A site made largely of loops, rich in serine and bent by proline and glycine, offers few large hydrophobic side chains to bury, and its exposed polar groups can already hydrogen-bond with water. That was the problem facing a nanobody (VHH) against the Phage-Barnase-EndoU-ColicinE5/D-RelE like nuclease 3 domain-containing protein from Paenibacillus. All structures and changes in binding described here were computed, and none was measured.

Target sequence: MTSDRVIIGRVTEEVLSMLSLSYGEKEIVLWKDRIKYLDKHRADFSSDEAFEKHIKLIPQIIEKPDYVGLHPKGDSIQYIKRIDELMLVAVRISNNKNWAFRSSYPISQETFDTYIASGSVKRVDEDS

Starting nanobody: EVQLVESGGGLVQAGGSLRLSCVASGITIGNYLQAWYRQPPGNERDWVATIVGSNTFYADSVKGRFTVSRDNAKNTLYLQMNSLEPEDTATYYCWDVRYNIWGQGTLVTVSS

Backbone model:
Amino acid sequence: MTSDRVIIGRVTEEVLSMLSLSYGEKEIVLWKDRIKYLDKHRADFSSDEAFEKHIKLIPQIIEKPDYVGLHPKGDSIQYIKRIDELMLVAVRISNNKNWAFRSSYPISQETFDTYIASGSVKRVDEDS
Amino acid sequence: EVQLVESGGGLVQAGGSLRLSCVASGITIGNYLQAWYRQPPGNERDWVATIVGSNTFYADSVKGRFTVSRDNAKNTLYLQMNSLEPEDTATYYCWDVRYNIWGQGTLVTVSS
Repeated sequence: MTSDRVIIGRVTEEVLSMLSLSYGEKEIVLWKDRIKYLDKHRADFSSDEAFEKHIKLIPQIIEKPDYVGLHPKGDSIQYIKRIDELMLVAVRISNNKNWAFRSSYPISQETFDTYIASGSVKRVDEDS
Repeated sequence: EVQLVESGGGLVQAGGSLRLSCVASGITIGNYLQAWYRQPPGNERDWVATIVGSNTFYADSVKGRFTVSRDNAKNTLYLQMNSLEPEDTATYYCWDVRYNIWGQGTLVTVSS
């Protein structure tokens, strides 16, 4: 690896349109420094094996999410997919050319129900 | 061409109330996501409240005291601030996620 970052996905026109955002498509980058922040969520998983499994699936969550939404602060896109647990991937919105991976962690059913009831996330109806 | 202009800030004693306004031009506030942020002296901007569609969200520090609302006929976003505390002293900004645009800010100073 010869750079400080890895491209892990793309914020597509479809997702941008669903969220009423006035940007062009963005590549999503994972900065090496951010990998260490993922470890703060290790305890949120039932085991280290569950953590490692879900972290490897982050690109798939971005590519084929079950739900997308905006964080209530408006500063991140949230991608949600059920694997073994409900996994959330947060991507930071900015004026930069590429948008940055922010964090990923499991969410409780209670948190997810709150997001649905508030309208902060929307089901992705399209299957490829 | 797109502008957000905050007003209604000022000096108020602890326990008092203020209502901030944010008038938009060049865009329609509509049902999209707008937020209030604040920047305390010498600190970074902190999120305060969001309105999107009919839903509202608040930072824990202002829950129960602040209310965000909007009037689409006037293209205006509001922040009603009650039970103000000295820790609420900051420059308050409105923000629209679609274009990532900020207003110029309005200063609120809460004295004890």

Numbering runs sequentially along each chain and follows no antibody scheme. In the starting model, the binder's CDR3 lay along target Ser20 to Ser22 and reached Gly74 and Asn95, while CDR1 touched Ser20, Leu70 and Gly74. CDR2 met target Pro72 and Ser118, and the binder's framework residues Tyr37 and Trp47 held target Lys73. Each variant was made by editing the working design, meaning the best binder up to that point.

## Variant 1: positions 32, 33 and 55

Together, p.Tyr32Leu, p.Leu33Tyr and p.Asn55Tyr gave a poorer predicted binder than the starting design. Binder Tyr32 had rested on target Ser20, Leu33 on target Leu70 and Gly74, and Asn55 had hydrogen-bonded to the backbone of target Ser118. The variant could not be placed reliably, so no single edit could be blamed.

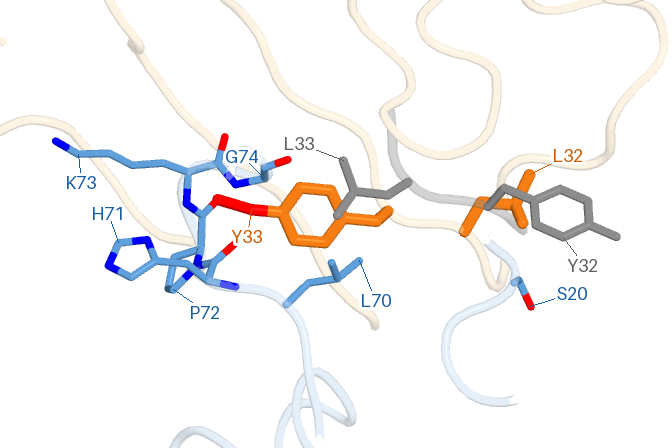
Edits p.Leu33Tyr and p.Tyr32Leu, with old side chains in gray, new ones in orange, and target Ser20 and Leu70 to Gly74 in blue. Dashes in these pictures mark polar contacts in a single prediction; only those that persist from model to model count as bonds in the text.

## Variant 2: positions 33 and 97

The variant with p.Leu33Arg and p.Val97Ile was expected to be a weaker binder. Both original side chains had touched target Gly74, with Leu33 also reaching target Leu70 and Val97 target Leu21. No dependable pose emerged to show how their larger replacements sat.

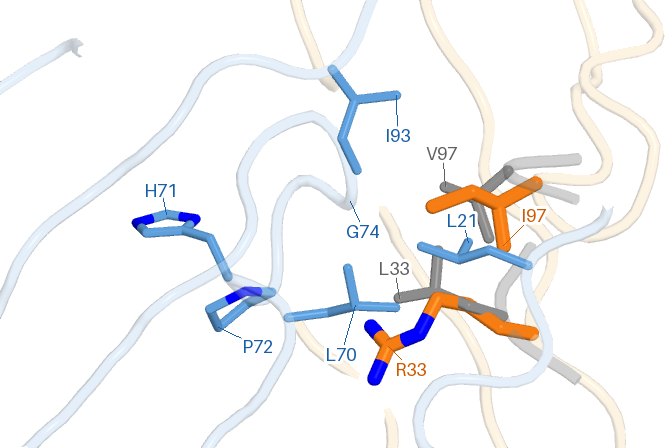
Edits p.Val97Ile and p.Leu33Arg near target Leu21, Leu70 and Gly74.

## Variant 3: position 33

On its own, p.Leu33Tyr made a poorer predicted binder, and the starting design stayed in place. Leucine's contacts with target Leu70 and Gly74 gave way to an uncertain pose. A broad, rigid ring may have fitted badly against this loop.

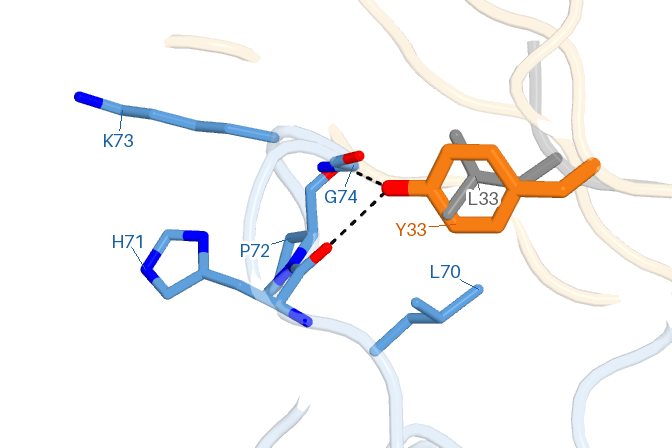
Edit p.Leu33Tyr beside target Leu70 to Gly74.

## Variant 4: positions 30, 33 and 99

Combining p.Gly30Asp, p.Leu33Arg and p.Tyr99Asn produced a better predicted binder, which became the working design. Binder position 30 had no stable contact before or after. Arg33 kept leucine's contact with target Leu70 but not Gly74, and Asn99 only grazed target Ser22, where tyrosine had packed. Binder Val97 also lost touch with target Leu21. These thinner contacts did not explain the gain, and the three edits could not be separated.

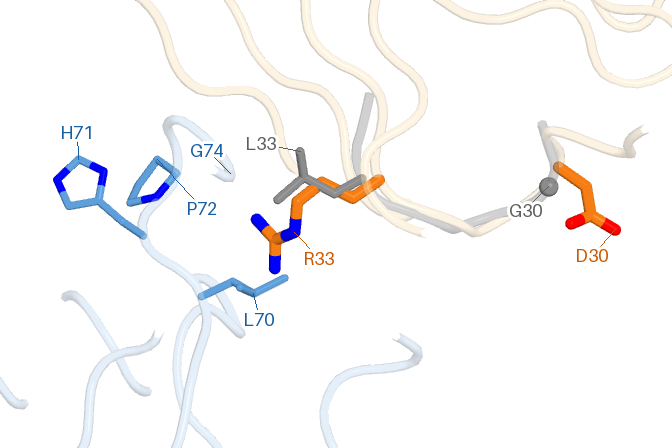
Edits p.Leu33Arg and p.Gly30Asp, shown with target Leu70, Pro72 and Gly74.

## Variant 5: position 97

With p.Val97Leu, the design was expected to be a much weaker binder. Valine had sat against target Gly74, whereas the leucine variant found no convincing placement. Glycine lets a partner approach the main chain closely, so leucine, which branches farther out, may have had the wrong shape for the space.

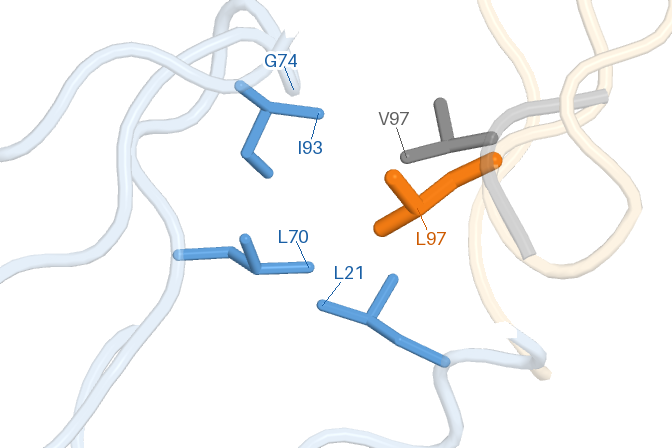
Edit p.Val97Leu laid onto the earlier pose, near target Leu21, Leu70 and Gly74.

## Variant 6: position 97

The edit p.Val97Ile yielded a better predicted binder and was kept. Isoleucine lay against target Gly74 just as valine had. Unlike leucine, it adds a carbon while preserving valine's branch next to the backbone, which plausibly gave a snugger fit.

Arg33 and Ile97 had fared poorly together in variant 2. The only differences here were Asp30 and Asn99, so one or both evidently mattered.

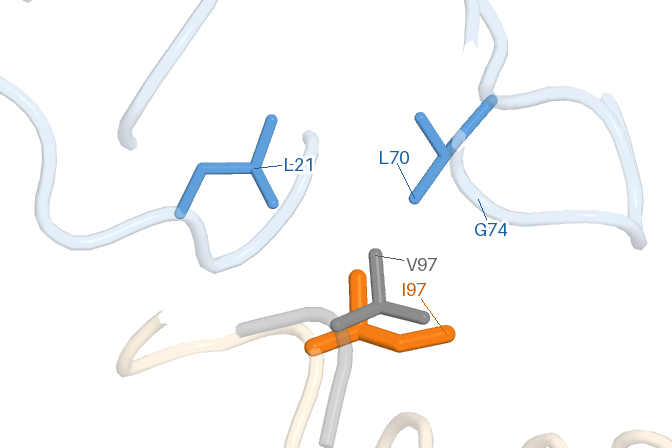
Edit p.Val97Ile among target Leu21, Leu70 and Gly74.

## Variant 7: positions 32 and 50

Pairing p.Tyr32Arg with p.Thr50Leu gave a far poorer predicted binder. Binder Tyr32 had contacted target Ser20, while Thr50 both leaned on target Pro72 and hydrogen-bonded to its backbone. Leucine's side chain cannot make that bond, but with two edits and no trustworthy pose, the cause remained open.

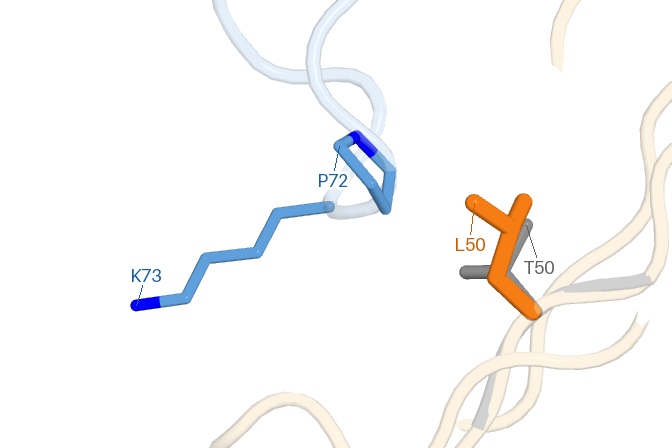
Edit p.Thr50Leu superimposed on the earlier pose, beside target Pro72 and Lys73.

## Variant 8: position 57

After p.Phe57Trp, a much weaker binder was expected. The CDR2 phenylalanine had spanned target Pro72 and Ser118, and with tryptophan the complex had no well-defined arrangement. Aromatic faces pack well on proline, but the larger indole may not have had room.

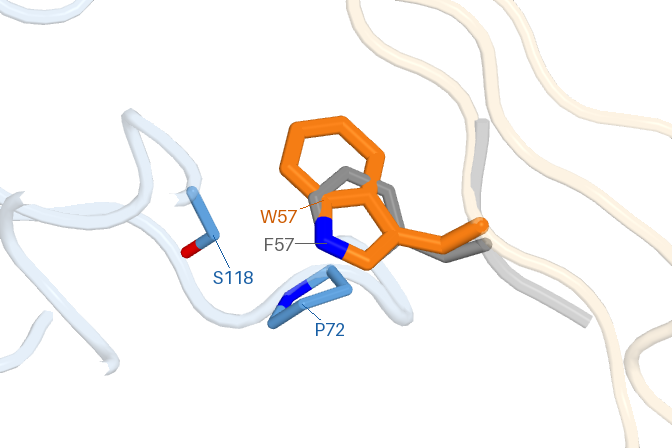
Edit p.Phe57Trp with target Pro72 and Ser118.

## Variant 9: position 98

The CDR3 edit p.Arg98Asn made a far better predicted binder and was carried forward. Asparagine retained arginine's packing against target Ser20 and its main-chain hydrogen bonding to Ser22, and added a side-chain hydrogen bond to the Ser20 backbone. A short amide probably suited a backbone lying so close, with less flexibility to give up than arginine. Elsewhere, binder Asn55 gained packing against target Ser118, and binder Asn100 lost its bond to target Asn95.

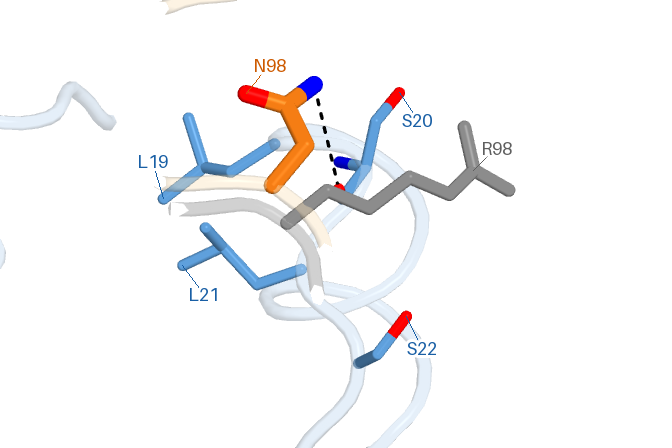
Edit p.Arg98Asn along target Leu19 to Ser22.

## Variant 10: position 57

Adding a hydroxyl through p.Phe57Tyr left a far poorer predicted binder. The ring still met target Pro72 but no longer Ser118. Packing was also lost between binder Asn55 and target Ser118, and between binder Asn98 and target Ser20. Even a small polar extension of this ring seemed to disturb the wider interface.

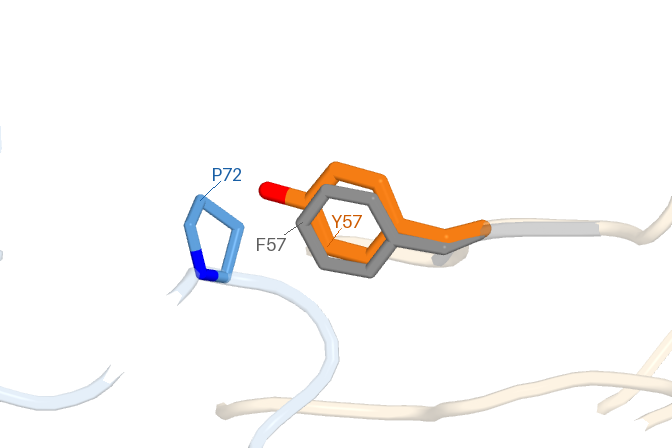
Edit p.Phe57Tyr at target Pro72, with the old binder laid onto the new pose.

## Variant 11: position 98

The p.Asn98Ser variant was expected to be a weaker binder. Serine kept the hydrogen bonds to the backbone of target Ser20 and Ser22, but lost the packing on Ser20 and a further bond to Ser22. Binder Asn99 gained a bond to target Ser22, while binder Asn55 stopped packing against target Ser118. Asparagine's advantage therefore appeared to involve its size as well as its polarity.

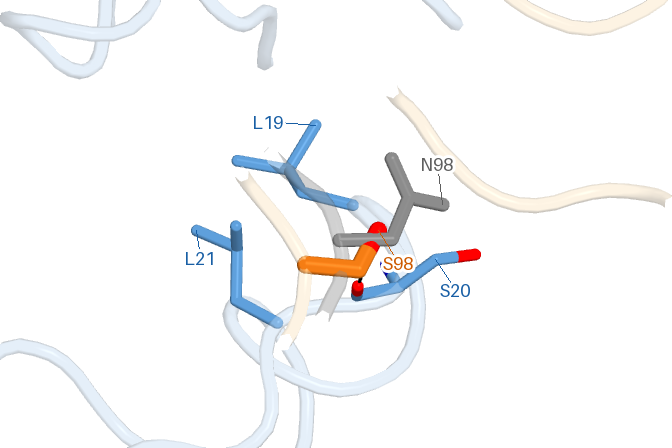
Edit p.Asn98Ser next to target Leu19, Ser20 and Leu21.

## Variant 12: positions 32 and 99

With p.Tyr32Asn and p.Asn99Gln came a better predicted binder, and both edits entered the working design. Binder Tyr32 by then had no lasting target contact, and Asn32 made none. Gln99 hydrogen-bonded to target Ser22, which asparagine had only brushed. Glutamine's longer reach offered a plausible explanation, though neither edit was tested alone.

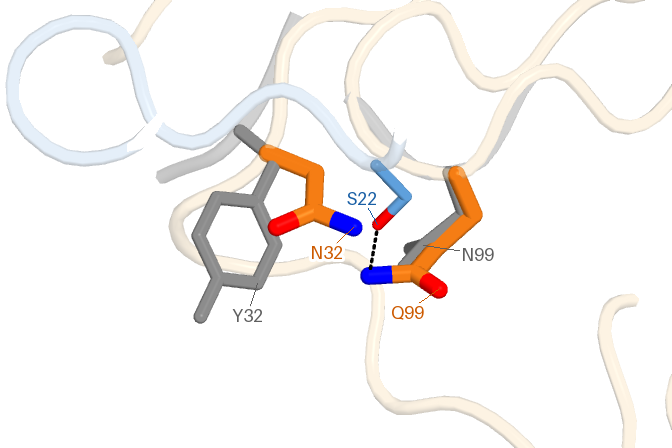
Edits p.Asn99Gln and p.Tyr32Asn, shown with target Ser22.

## Variant 13: position 33

The edit p.Arg33Met resulted in a far poorer predicted binder. In the working design, Arg33 now hydrogen-bonded to the backbone of target Leu19 as well as lying against Leu70. Methionine touched target Leu70 and Pro72 but could not supply that bond. Binder Asn98 picked up a bond to the Leu19 backbone and lost one to target Ser22. Extra hydrophobic contact apparently did not replace arginine's polar tip.

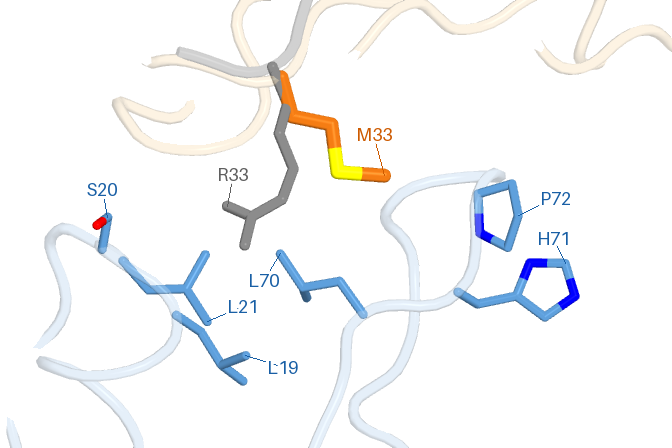
Edit p.Arg33Met with target Leu19 to Leu21 and Leu70 to Pro72.

## Variant 14: position 57

Carrying p.Phe57Asn, the nanobody was expected to be a much weaker binder. It adopted a different pose, in which Asn57 contacted target Lys73 and bonded to its backbone instead of covering Pro72 and Ser118. This suggested that the phenyl ring had helped set the binder's orientation.

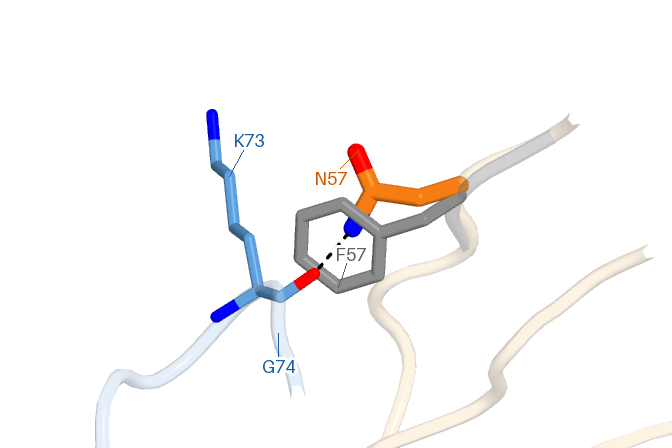
Edit p.Phe57Asn near target Lys73 and Gly74, with the old binder overlaid on the new pose.

## Variant 15: positions 57 and 98

Introducing p.Phe57His and p.Asn98His gave a far poorer predicted binder. His57 touched target Pro72 and Lys73 but left Ser118. His98 added a bond to the backbone of target Leu19 and moved its packing from Ser20 to Leu21.

The pose shifted, bringing new contacts with target Tyr23, His71 and Ile93. However, binder Arg33, Tyr37 and Thr50 lost their bonds to the backbone of target Leu19, Lys73 and Pro72, respectively. The new contacts seemed a poor exchange for that network.

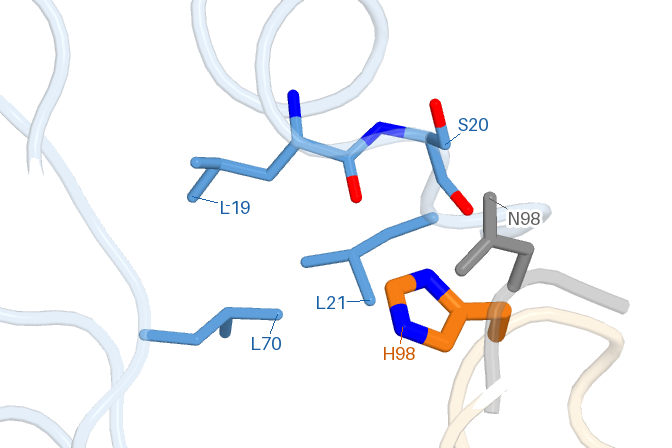
Edit p.Asn98His beside target Leu19 to Leu21 and Leu70.

## Variant 16: positions 33, 98 and 99

The combination of p.Arg33Phe, p.Asn98Arg and p.Gln99Asn was expected to be a much weaker binder. It replaced the side chains that had hydrogen-bonded to target Leu19, Ser20 and Ser22, and no credible pose remained. Loss of grip along that stretch was a likely cause, although each edit's share was unknown.

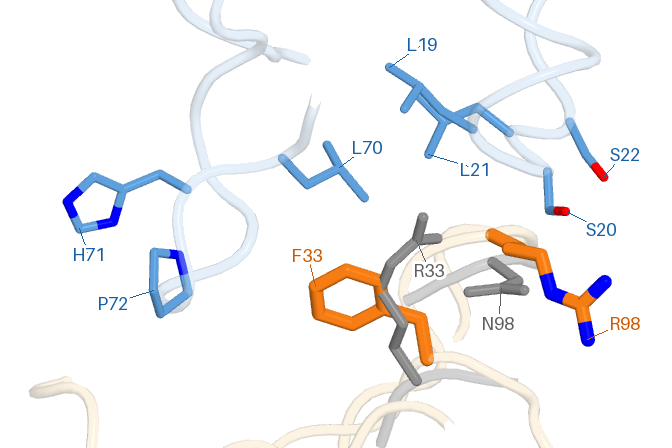
Edits p.Asn98Arg and p.Arg33Phe with target Leu19 to Ser22 and Leu70 to Pro72.

## Variant 17: positions 33 and 100

Making p.Arg33Lys alongside p.Asn100Asp led to a far poorer predicted binder. Binder Arg33 had linked target Leu19 and Leu70, and Asn100 had rested on target Tyr23; the variant's placement was unresolved. Lysine keeps the positive charge but lacks arginine's reach and flat array of donors, while aspartate adds a charge that is costly to bury. Either could have been responsible.

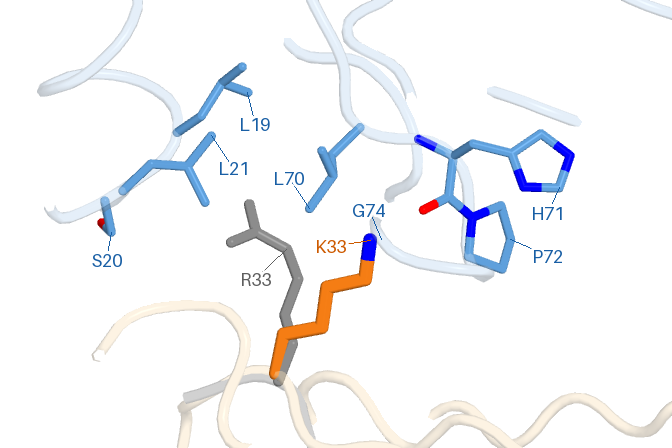
Edit p.Arg33Lys laid onto the earlier pose, near target Leu19 and Leu70.

## Variant 18: position 33

Restoring the starting residue with p.Arg33Leu was expected to give a much weaker binder. Arginine's bond to the target Leu19 backbone and its contact with Leu70 were replaced by no reliable pose at all. Like methionine, leucine pointed to a need for more than hydrophobic bulk here in the working design.

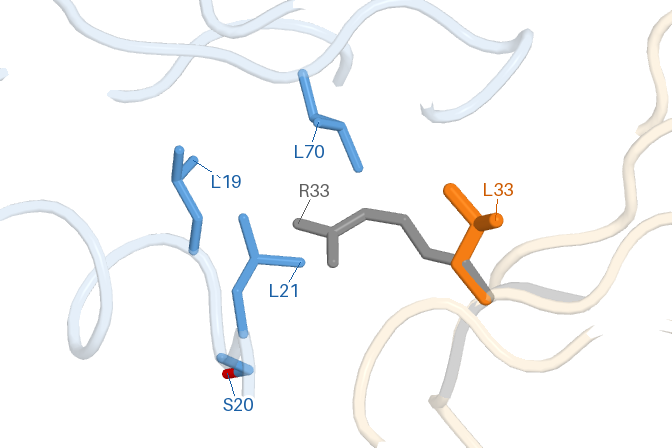
Edit p.Arg33Leu superimposed on the earlier pose, with target Leu19 to Leu21 and Leu70.

## Variant 19: position 50

Tested alone, p.Thr50Leu produced a far poorer predicted binder. Threonine had packed against target Pro72 and bonded to its backbone, while the leucine variant could not be positioned with confidence. The missing hydroxyl, the added bulk or both probably accounted for this, and may also have explained variant 7.

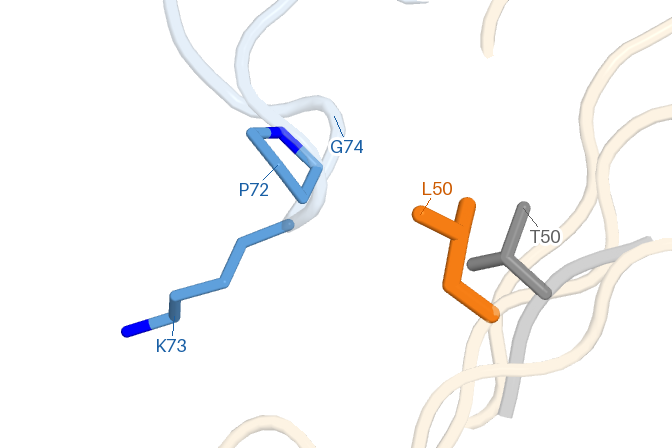
Edit p.Thr50Leu against target Pro72, Lys73 and Gly74.

## The resulting design

The best design overall was variant 12, a far better predicted binder than the start, with a confidently modelled interface. Relative to the starting nanobody, it carried p.Gly30Asp, p.Tyr32Asn, p.Leu33Arg, p.Val97Ile, p.Arg98Asn and p.Tyr99Gln.

Final nanobody: EVQLVESGGGLVQAGGSLRLSCVASGITIDNNRQAWYRQPPGNERDWVATIVGSNTFYADSVKGRFTVSRDNAKNTLYLQMNSLEPEDTATYYCWDINQNIWGQGTLVTVSS

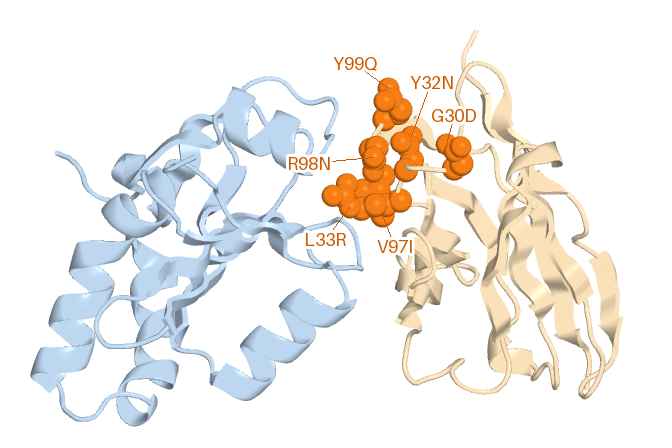
The whole final complex, with the target in pale blue, the binder in pale orange and side chains that differ from the start as orange spheres.

## What the target wanted from a binder

Along target Leu19 to Ser22, the predictions favored polar side chains of suitable length. Binder Asn98 bonded to the target Ser20 backbone and outperformed both arginine and serine. Binder Arg33 reached the target Leu19 backbone while lying against Leu70, and methionine and leucine were poor substitutes. Binder Gln99 bonded to target Ser22, though its benefit was never isolated, and neither were those of binder Asp30 and Asn32, which made no steady contact.

Around target Pro72 to Gly74, the predictions favored a close steric fit from the binder: a small hydroxyl-bearing threonine at 50, a plain phenyl ring at 57, and a beta-branched residue at 97, preferably isoleucine. Binder Tyr37, Trp47, Asn55, Trp95 and Asn100 completed the interface but were not tested individually.

The changes to avoid were leucine at 50 or 97, a larger or more polar residue at 57, and an aromatic or purely hydrophobic one at 33. New contacts that came with a displaced pose did not improve predicted binding, so the favored route was to keep the fit around target Pro72 and refine the hydrogen bonds to the Leu19 to Ser22 stretch.